The target is a nucleoside phosphorylase from Arcobacteraceae.

Target sequence: MSQILIHTTSIIEAKPIIDFFNLQKLENSNKNEIYSNDDILLIISGVSKDLIVKSLDYIFKNYSISKAFDLSIASCSDGSIALGTLFCTNRFIGGLNFANVTTVEQSLETDENLDTLLVDKQALFFSQICKENIKDFYILKIVSDYFDEVEPTNEKIFELINNSILKWKNLI

Starting binder sequence: MSERLKRLKALLEEIKQGKDTPKKHGIELADDITEEDEEVLKEIYEAGRAKGKKVYFLFYPDN

A model of the two together, with the target as the first chain:
Amino acid sequence: MSQILIHTTSIIEAKPIIDFFNLQKLENSNKNEIYSNDDILLIISGVSKDLIVKSLDYIFKNYSISKAFDLSIASCSDGSIALGTLFCTNRFIGGLNFANVTTVEQSLETDENLDTLLVDKQALFFSQICKENIKDFYILKIVSDYFDEVEPTNEKIFELINNSILKWKNLI
Amino acid sequence: MSERLKRLKALLEEIKQGKDTPKKHGIELADDITEEDEEVLKEIYEAGRAKGKKVYFLFYPDN
């Protein structure tokens, strides 16, 4: 029986998803932080290329995955786009906003050299692993800030992800 | 051809010719886009990216 994968890099982003889908923590996952129900497998990888690659390699080696999602907040270089706006960055789907994303390892303070609307810390690495393992995947980003000095609080991040679920849940 | 498709094709040609077009192209769309519209939108995205432009598509709940 194959499952839907949801990849996140932090517990704050994962928590609203875990609550919404009533996911239970799996024990003895070889130090991986995994939550599941019969249909959905959620992994919290941590924030870095190495952690993302290790976590996703473990998932694809040990589980049958039919569809995968990368879920995270992203910084946006256009202040006219509301916080909480959902984008898919890798597929053109009617009714779903589309924009490209640049993955960086360190936060940017300005957008002066960007050629993409969005910036995150994970999409590139998720995409690289998914391309080797699965055809059906989505990279989903929720606008959280505009490269402002003030980073979003954990409460704001939770709220933004929580409010996004109804916008993307039908993709599952 | 529809008016929307005509406008999309005209935008694509402006970008490809390298004229002084905006750095950002936020393209607002309705849920009723056709397969032809989608093909041209993909071309607009690729042409804009090749020119260093930020192209993005927005679907709004109210038309």

All structures and binding effects described here are computed predictions, not measurements.

## Mutant 1: position 56

The starting binder is the first template, and swapping its tyrosine 56 to leucine is predicted to weaken binding greatly. From the binder's second strand, Tyr56 hydrogen-bonds to target Asp78 and rests against Ile81, Ala99 and Leu117. Leucine lacks both ring and hydroxyl, a plausible cause, but the mutant cannot be placed reliably on the target.

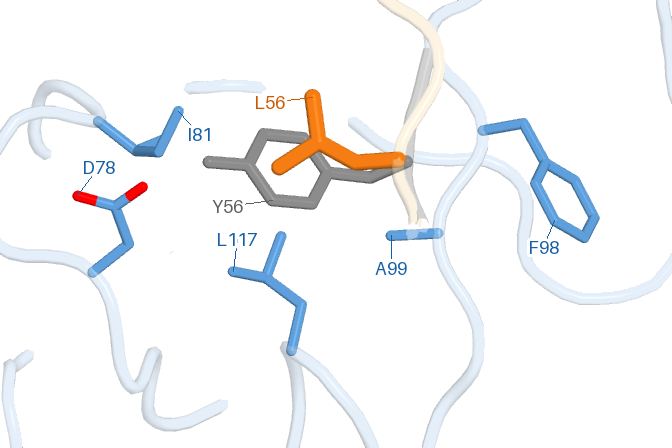
Tyrosine 56 (old side chain, gray) to leucine (new, orange), with target Asp78, Ile81, Ala99 and Leu117 in blue. Each close-up shows one of several predicted models, with close polar atoms joined by dashes; a bond that most other predictions lack is treated as absent in the text.

## Mutant 2: positions 56 and 59

Combining tyrosine 56 to leucine with phenylalanine 59 to threonine is expected to give a weaker binder. Phe59, on the same binder strand, lies against target loop residues Gly94, Gly95 and Leu96, which a small threonine probably covers poorly. The bound arrangement is again uncertain, so contacts cannot explain why the penalty is milder than in mutant 1.

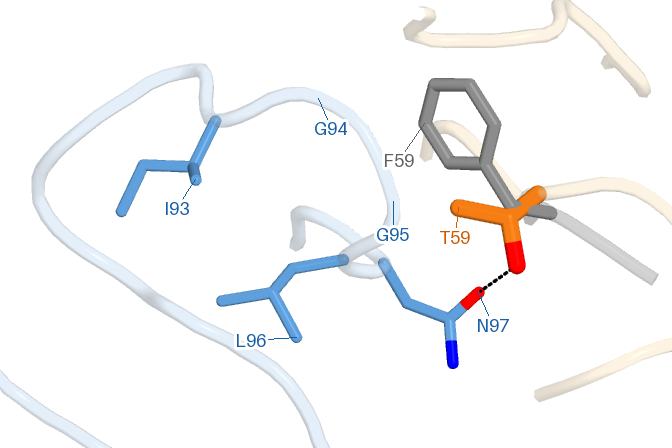
Phenylalanine 59 to threonine, beside target residues Ile93 through Asn97.

## Mutant 3: positions 42 and 45

With lysine 42 to isoleucine and tyrosine 45 to phenylalanine, both in the second helix, this mutant is expected to be a much stronger binder. Ile42 touches target Phe92 as lysine did, but without a charge. Phe45 gives up the hydrogen bond to target Asn100, stays against Phe98 and Asn100, and adds Ala99. Nonpolar side chains may suit this aromatic surface better, though neither swap can be credited alone. Both enter the template.

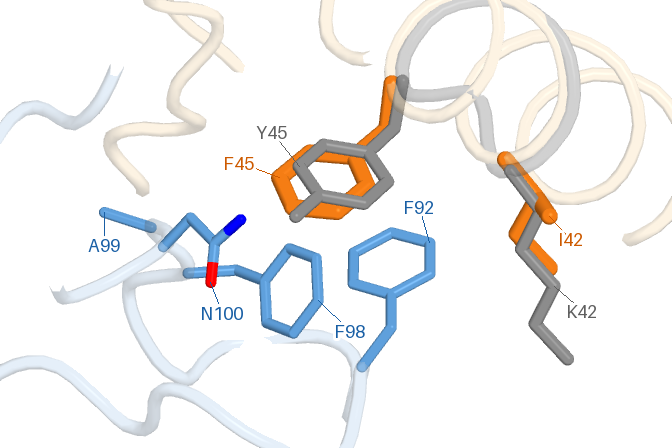
Lysine 42 to isoleucine and tyrosine 45 to phenylalanine, with target Phe92, Phe98, Ala99 and Asn100.

## Mutant 4: position 59

Phenylalanine 59 to histidine is predicted to weaken binding sharply. The template's ring covers target Phe92, Gly94, Gly95 and Leu96, whereas histidine retains only Gly95 and the backbone hydrogen bond to Asn97. Other packing suffers too, including binder Phe57 against target Phe98. A smaller, more polar ring seems a poor match for this loop.

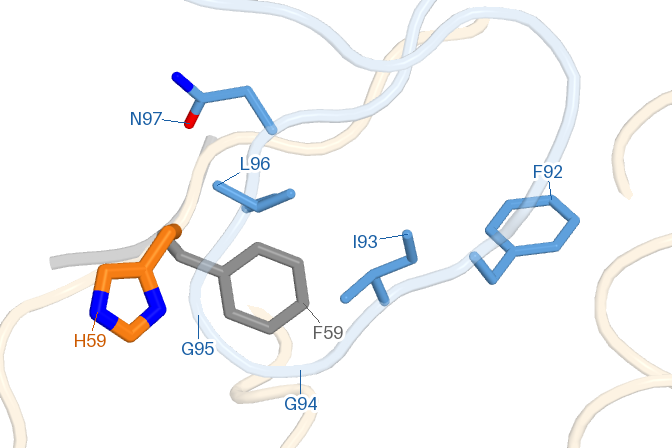
Phenylalanine 59 to histidine, with target residues Phe92 through Asn97.

## Mutant 5: position 41

A weaker binder is expected from swapping leucine 41 to isoleucine in the second helix. Either residue touches target Phe92, but binder Ile42 and Phe57 now lose that ring while Leu29 gains it. Isoleucine branches closer to the backbone, which may disturb the shared packing despite its similar chemistry.

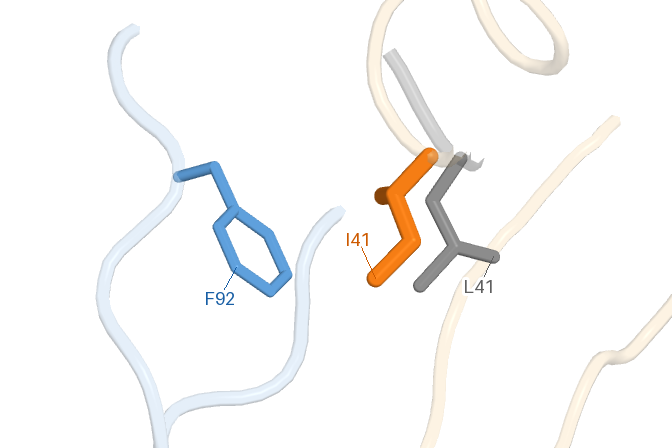
Leucine 41 to isoleucine, next to target Phe92.

## Mutant 6: position 45

Enlarging phenylalanine 45 to tryptophan is predicted to weaken binding. Tryptophan still meets target Phe98 and Asn100 and adds a hydrogen bond to the latter, but loses Ala99. Fit appears to matter more here than an extra hydrogen bond, which must compete with bonds to water.

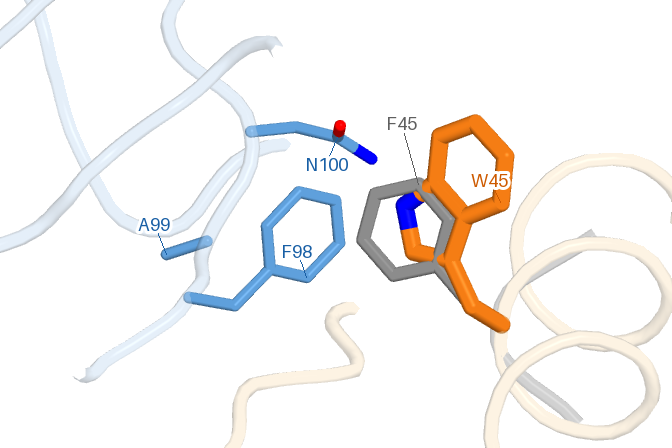
Phenylalanine 45 to tryptophan, with target Phe98, Ala99 and Asn100.

## Mutant 7: position 58

Trimming leucine 58 to alanine is expected to leave a far weaker binder. Leu58 extends from the second strand to target Phe87 and Asn97. A methyl group is probably too short to fill that space, although no dependable model of the complex emerges to show it.

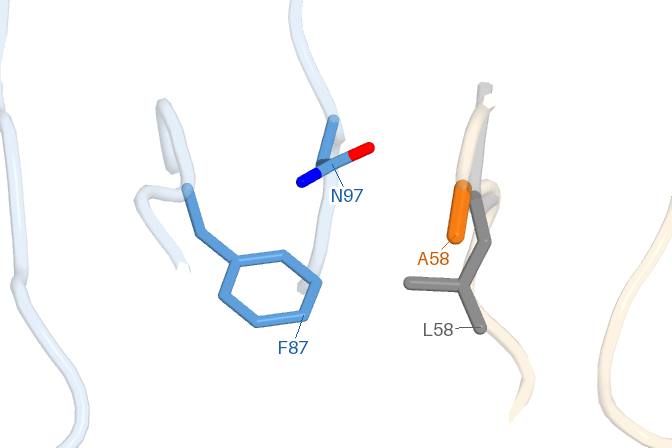
Leucine 58 to alanine, near target Phe87 and Asn97.

## Mutant 8: positions 50 and 58

Together, alanine 50 to glutamate and leucine 58 to glutamine are predicted to weaken binding greatly. Position 50, in the second helix, has no stable target contact before or after. Gln58 keeps target Asn97 but loses Phe87, suggesting, with mutant 7, that this ring needs a sizeable nonpolar partner. Contacts also shift elsewhere, and the glutamate may contribute.

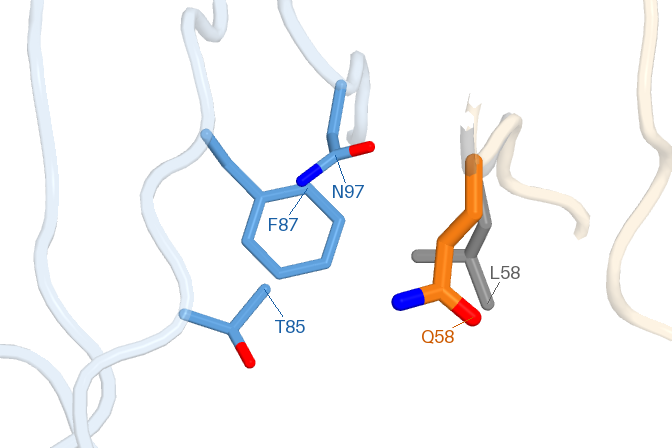
Leucine 58 to glutamine, with target Thr85, Phe87 and Asn97.

## Mutant 9: position 26

Glycine 26 to lysine, in the first strand, is predicted to strengthen binding. Where glycine makes no lasting contact, lysine forms a salt bridge with target Asp78 and a hydrogen bond to Ser80. Binder Tyr56 and Leu58 also gain packing against target Asp78 and Ile81, respectively. These gains apparently outweigh binder Lys24 losing its hydrogen bond to target Ser77. Lys26 joins the template.

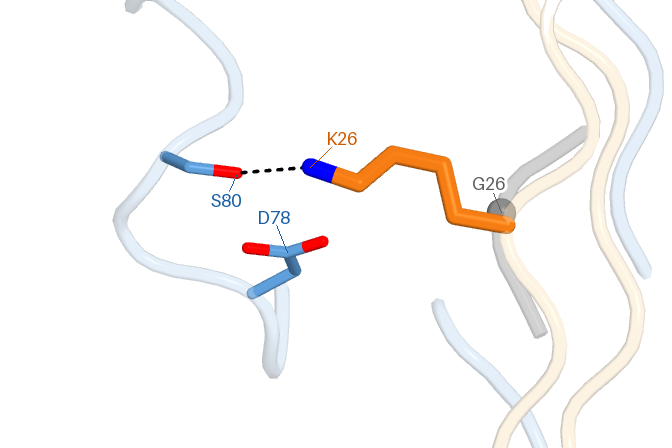
Glycine 26 to lysine, with target Asp78 and Ser80.

## Mutant 10: positions 45 and 59

The mutant carrying phenylalanine 45 to serine and phenylalanine 59 to valine is expected to be a weaker binder. Ser45 still touches target Phe98, but trades packing against Ala99 and Asn100 for a hydrogen bond to Asn100. Val59 keeps most of the target loop but misses Gly94. Reduced coverage at either site could account for the result.

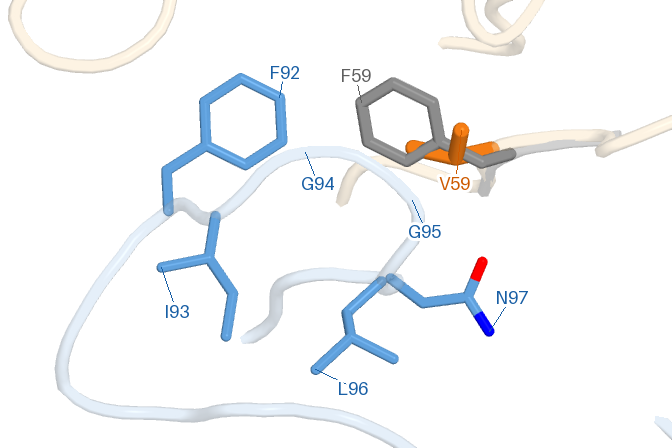
Phenylalanine 59 to valine, beside target residues Phe92 through Asn97.

## Mutant 11: position 26

Swapping lysine 26 to threonine is predicted to weaken binding. Short and neutral, threonine only grazes target Asp78, losing the salt bridge and the hydrogen bond to Ser80. This supports the idea that reach and positive charge explain mutant 9.

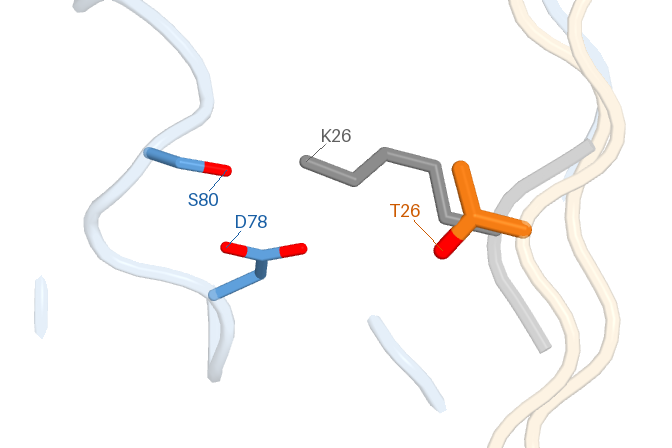
Lysine 26 to threonine, with target Asp78 and Ser80.

## Mutant 12: positions 26 and 59

Lysine 26 to arginine plus phenylalanine 59 to serine is expected to yield a much weaker binder. Arginine preserves the links to target Asp78 and Ser80. Serine gains a hydrogen bond to the backbone of target Leu96 but no longer packs against Phe92, Gly94 or Leu96. The missing ring is the likelier cause, though arginine is not tested alone.

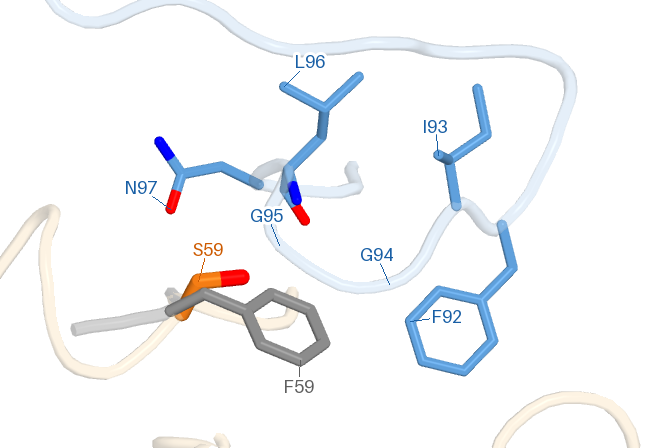
Phenylalanine 59 to serine, with target residues Phe92 through Asn97.

## Mutant 13: position 54

A stronger binder is expected from lysine 54 to isoleucine, in the second strand. Lysine hydrogen-bonds to target Ser77, pairs with Asp111 and lies along Leu114, Asp115 and Thr116. Isoleucine instead sits against Asp115, Thr116 and Leu117, while binder Lys24 takes over target Ser77 and Asp111. The benefit may come from adding nonpolar packing while those polar groups keep a partner. Ile54 is carried into the template.

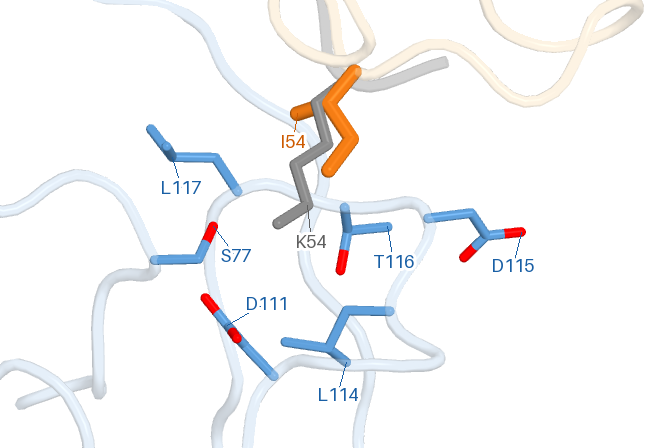
Lysine 54 to isoleucine, with target Ser77, Asp111 and Leu114 through Leu117.

## Mutant 14: positions 54 and 56

Pairing isoleucine 54 to asparagine with tyrosine 56 to isoleucine is predicted to weaken binding severely. Asn54 hydrogen-bonds to target Asn100 and the Asp115 backbone but leaves Leu117. Ile56 keeps target Ala99 and Leu117 while losing Asp78 and Ile81, and binder Lys24 disengages too. The new hydrogen bonds seem unable to repay these losses.

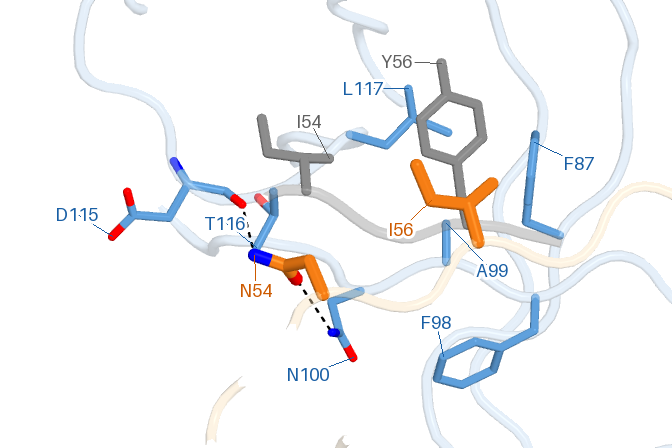
Isoleucine 54 to asparagine and tyrosine 56 to isoleucine, with target Ala99, Asn100 and Asp115 through Leu117.

## Mutant 15: position 23

Lysine 23 to leucine is predicted to leave binding essentially unchanged. This binder loop residue loses its hydrogen bond to the backbone of target Leu114, and leucine finds no steady replacement. That bond probably contributes little, and the template keeps Lys23.

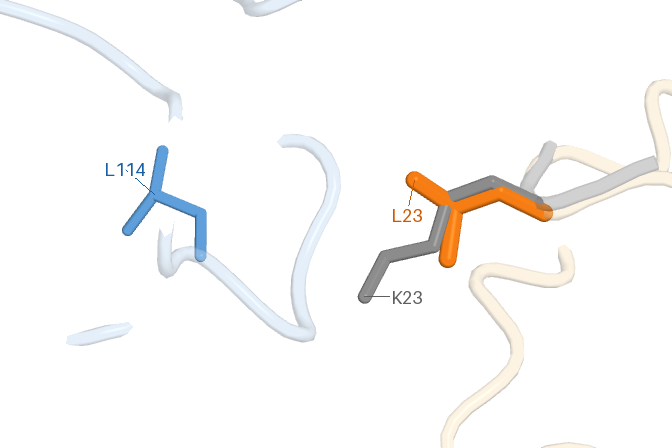
Lysine 23 to leucine, near target Leu114.

## Mutant 16: positions 42 and 54

Swapping isoleucine 42 to arginine and isoleucine 54 to lysine is expected to produce a far weaker binder. Arg42 still touches target Phe92, but brings a charge to a nonpolar cluster. Lys54 regains target Ser77 and Leu114 and loses Leu117, while binder Lys24 releases target Ser77 and Asp111. Undoing mutant 13 probably explains part of the drop, and arginine may add to it.

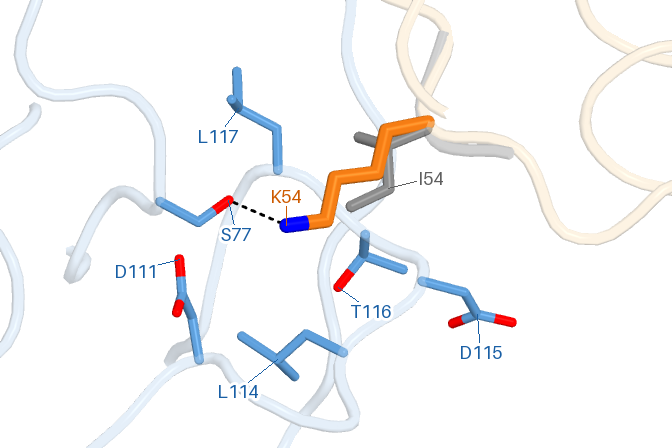
Isoleucine 54 to lysine, with target Ser77, Asp111 and Leu114 through Leu117.

## Mutant 17: positions 24 and 57

Lysine 24 to methionine with phenylalanine 57 to histidine is predicted to weaken binding greatly. Met24, in the first strand, touches target Ser77 and Asp78 but lacks lysine's hydrogen bond and salt bridge, and nearby binder Lys26 loses its own. His57, in the second strand, keeps its packing and backbone pairing with target Phe98 but loses Phe92. Either disruption could be responsible.

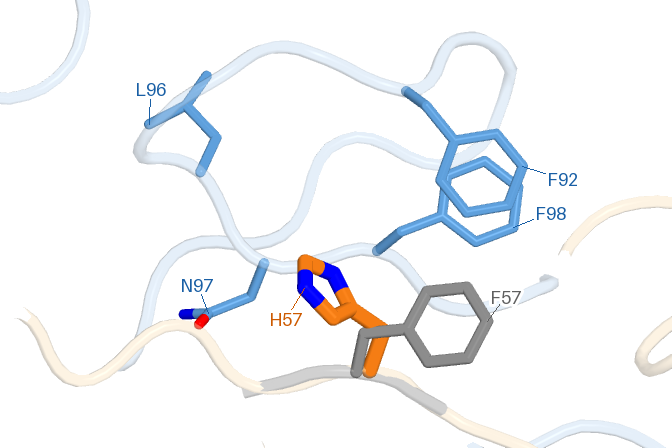
Phenylalanine 57 to histidine, with target Phe92, Leu96, Asn97 and Phe98.

## The resulting design

Mutant 13 is the best design overall and is expected to be a much stronger binder than the start. It carries glycine 26 to lysine, lysine 42 to isoleucine, tyrosine 45 to phenylalanine and lysine 54 to isoleucine.

Final binder sequence: MSERLKRLKALLEEIKQGKDTPKKHKIELADDITEEDEEVLIEIFEAGRAKGKIVYFLFYPDN

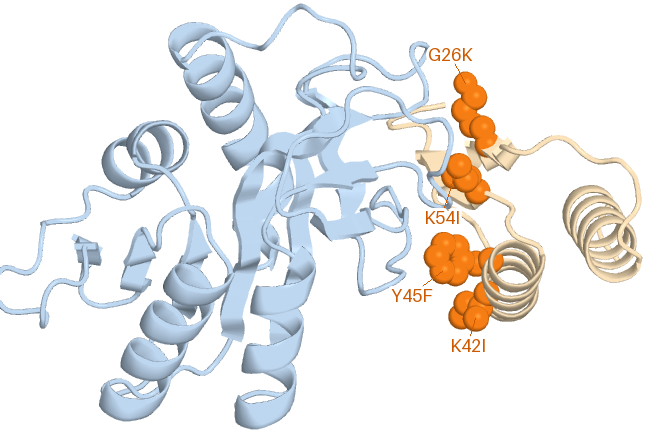
The whole final complex, with the target pale blue, the binder pale orange and side chains that differ from the start as orange spheres.

## What the target wants

The predictions favor a binder strand that pairs with the backbone of target Phe98 and presents large, mostly nonpolar side chains. Ile54 reaches target Leu117, Tyr56 combines packing with a hydrogen bond to target Asp78, and Phe57 meets target Phe92 and Phe98. Leu58 covers target Phe87, and Phe59 spreads over the target loop around Gly94 and Gly95.

On the binder's helix, they favor Leu41 and Ile42 around target Phe92, and Phe45 against target Phe98. Long, positively charged side chains belong at positions 24 and 26, facing target Asp111 and Asp78. The preferences at 24, 42 and 57 are less certain because they rest on paired swaps.

The predictions argue against smaller or more polar residues at binder positions 56 through 59, lysine at 54, altered branching at 41, and trading close packing for an extra hydrogen bond.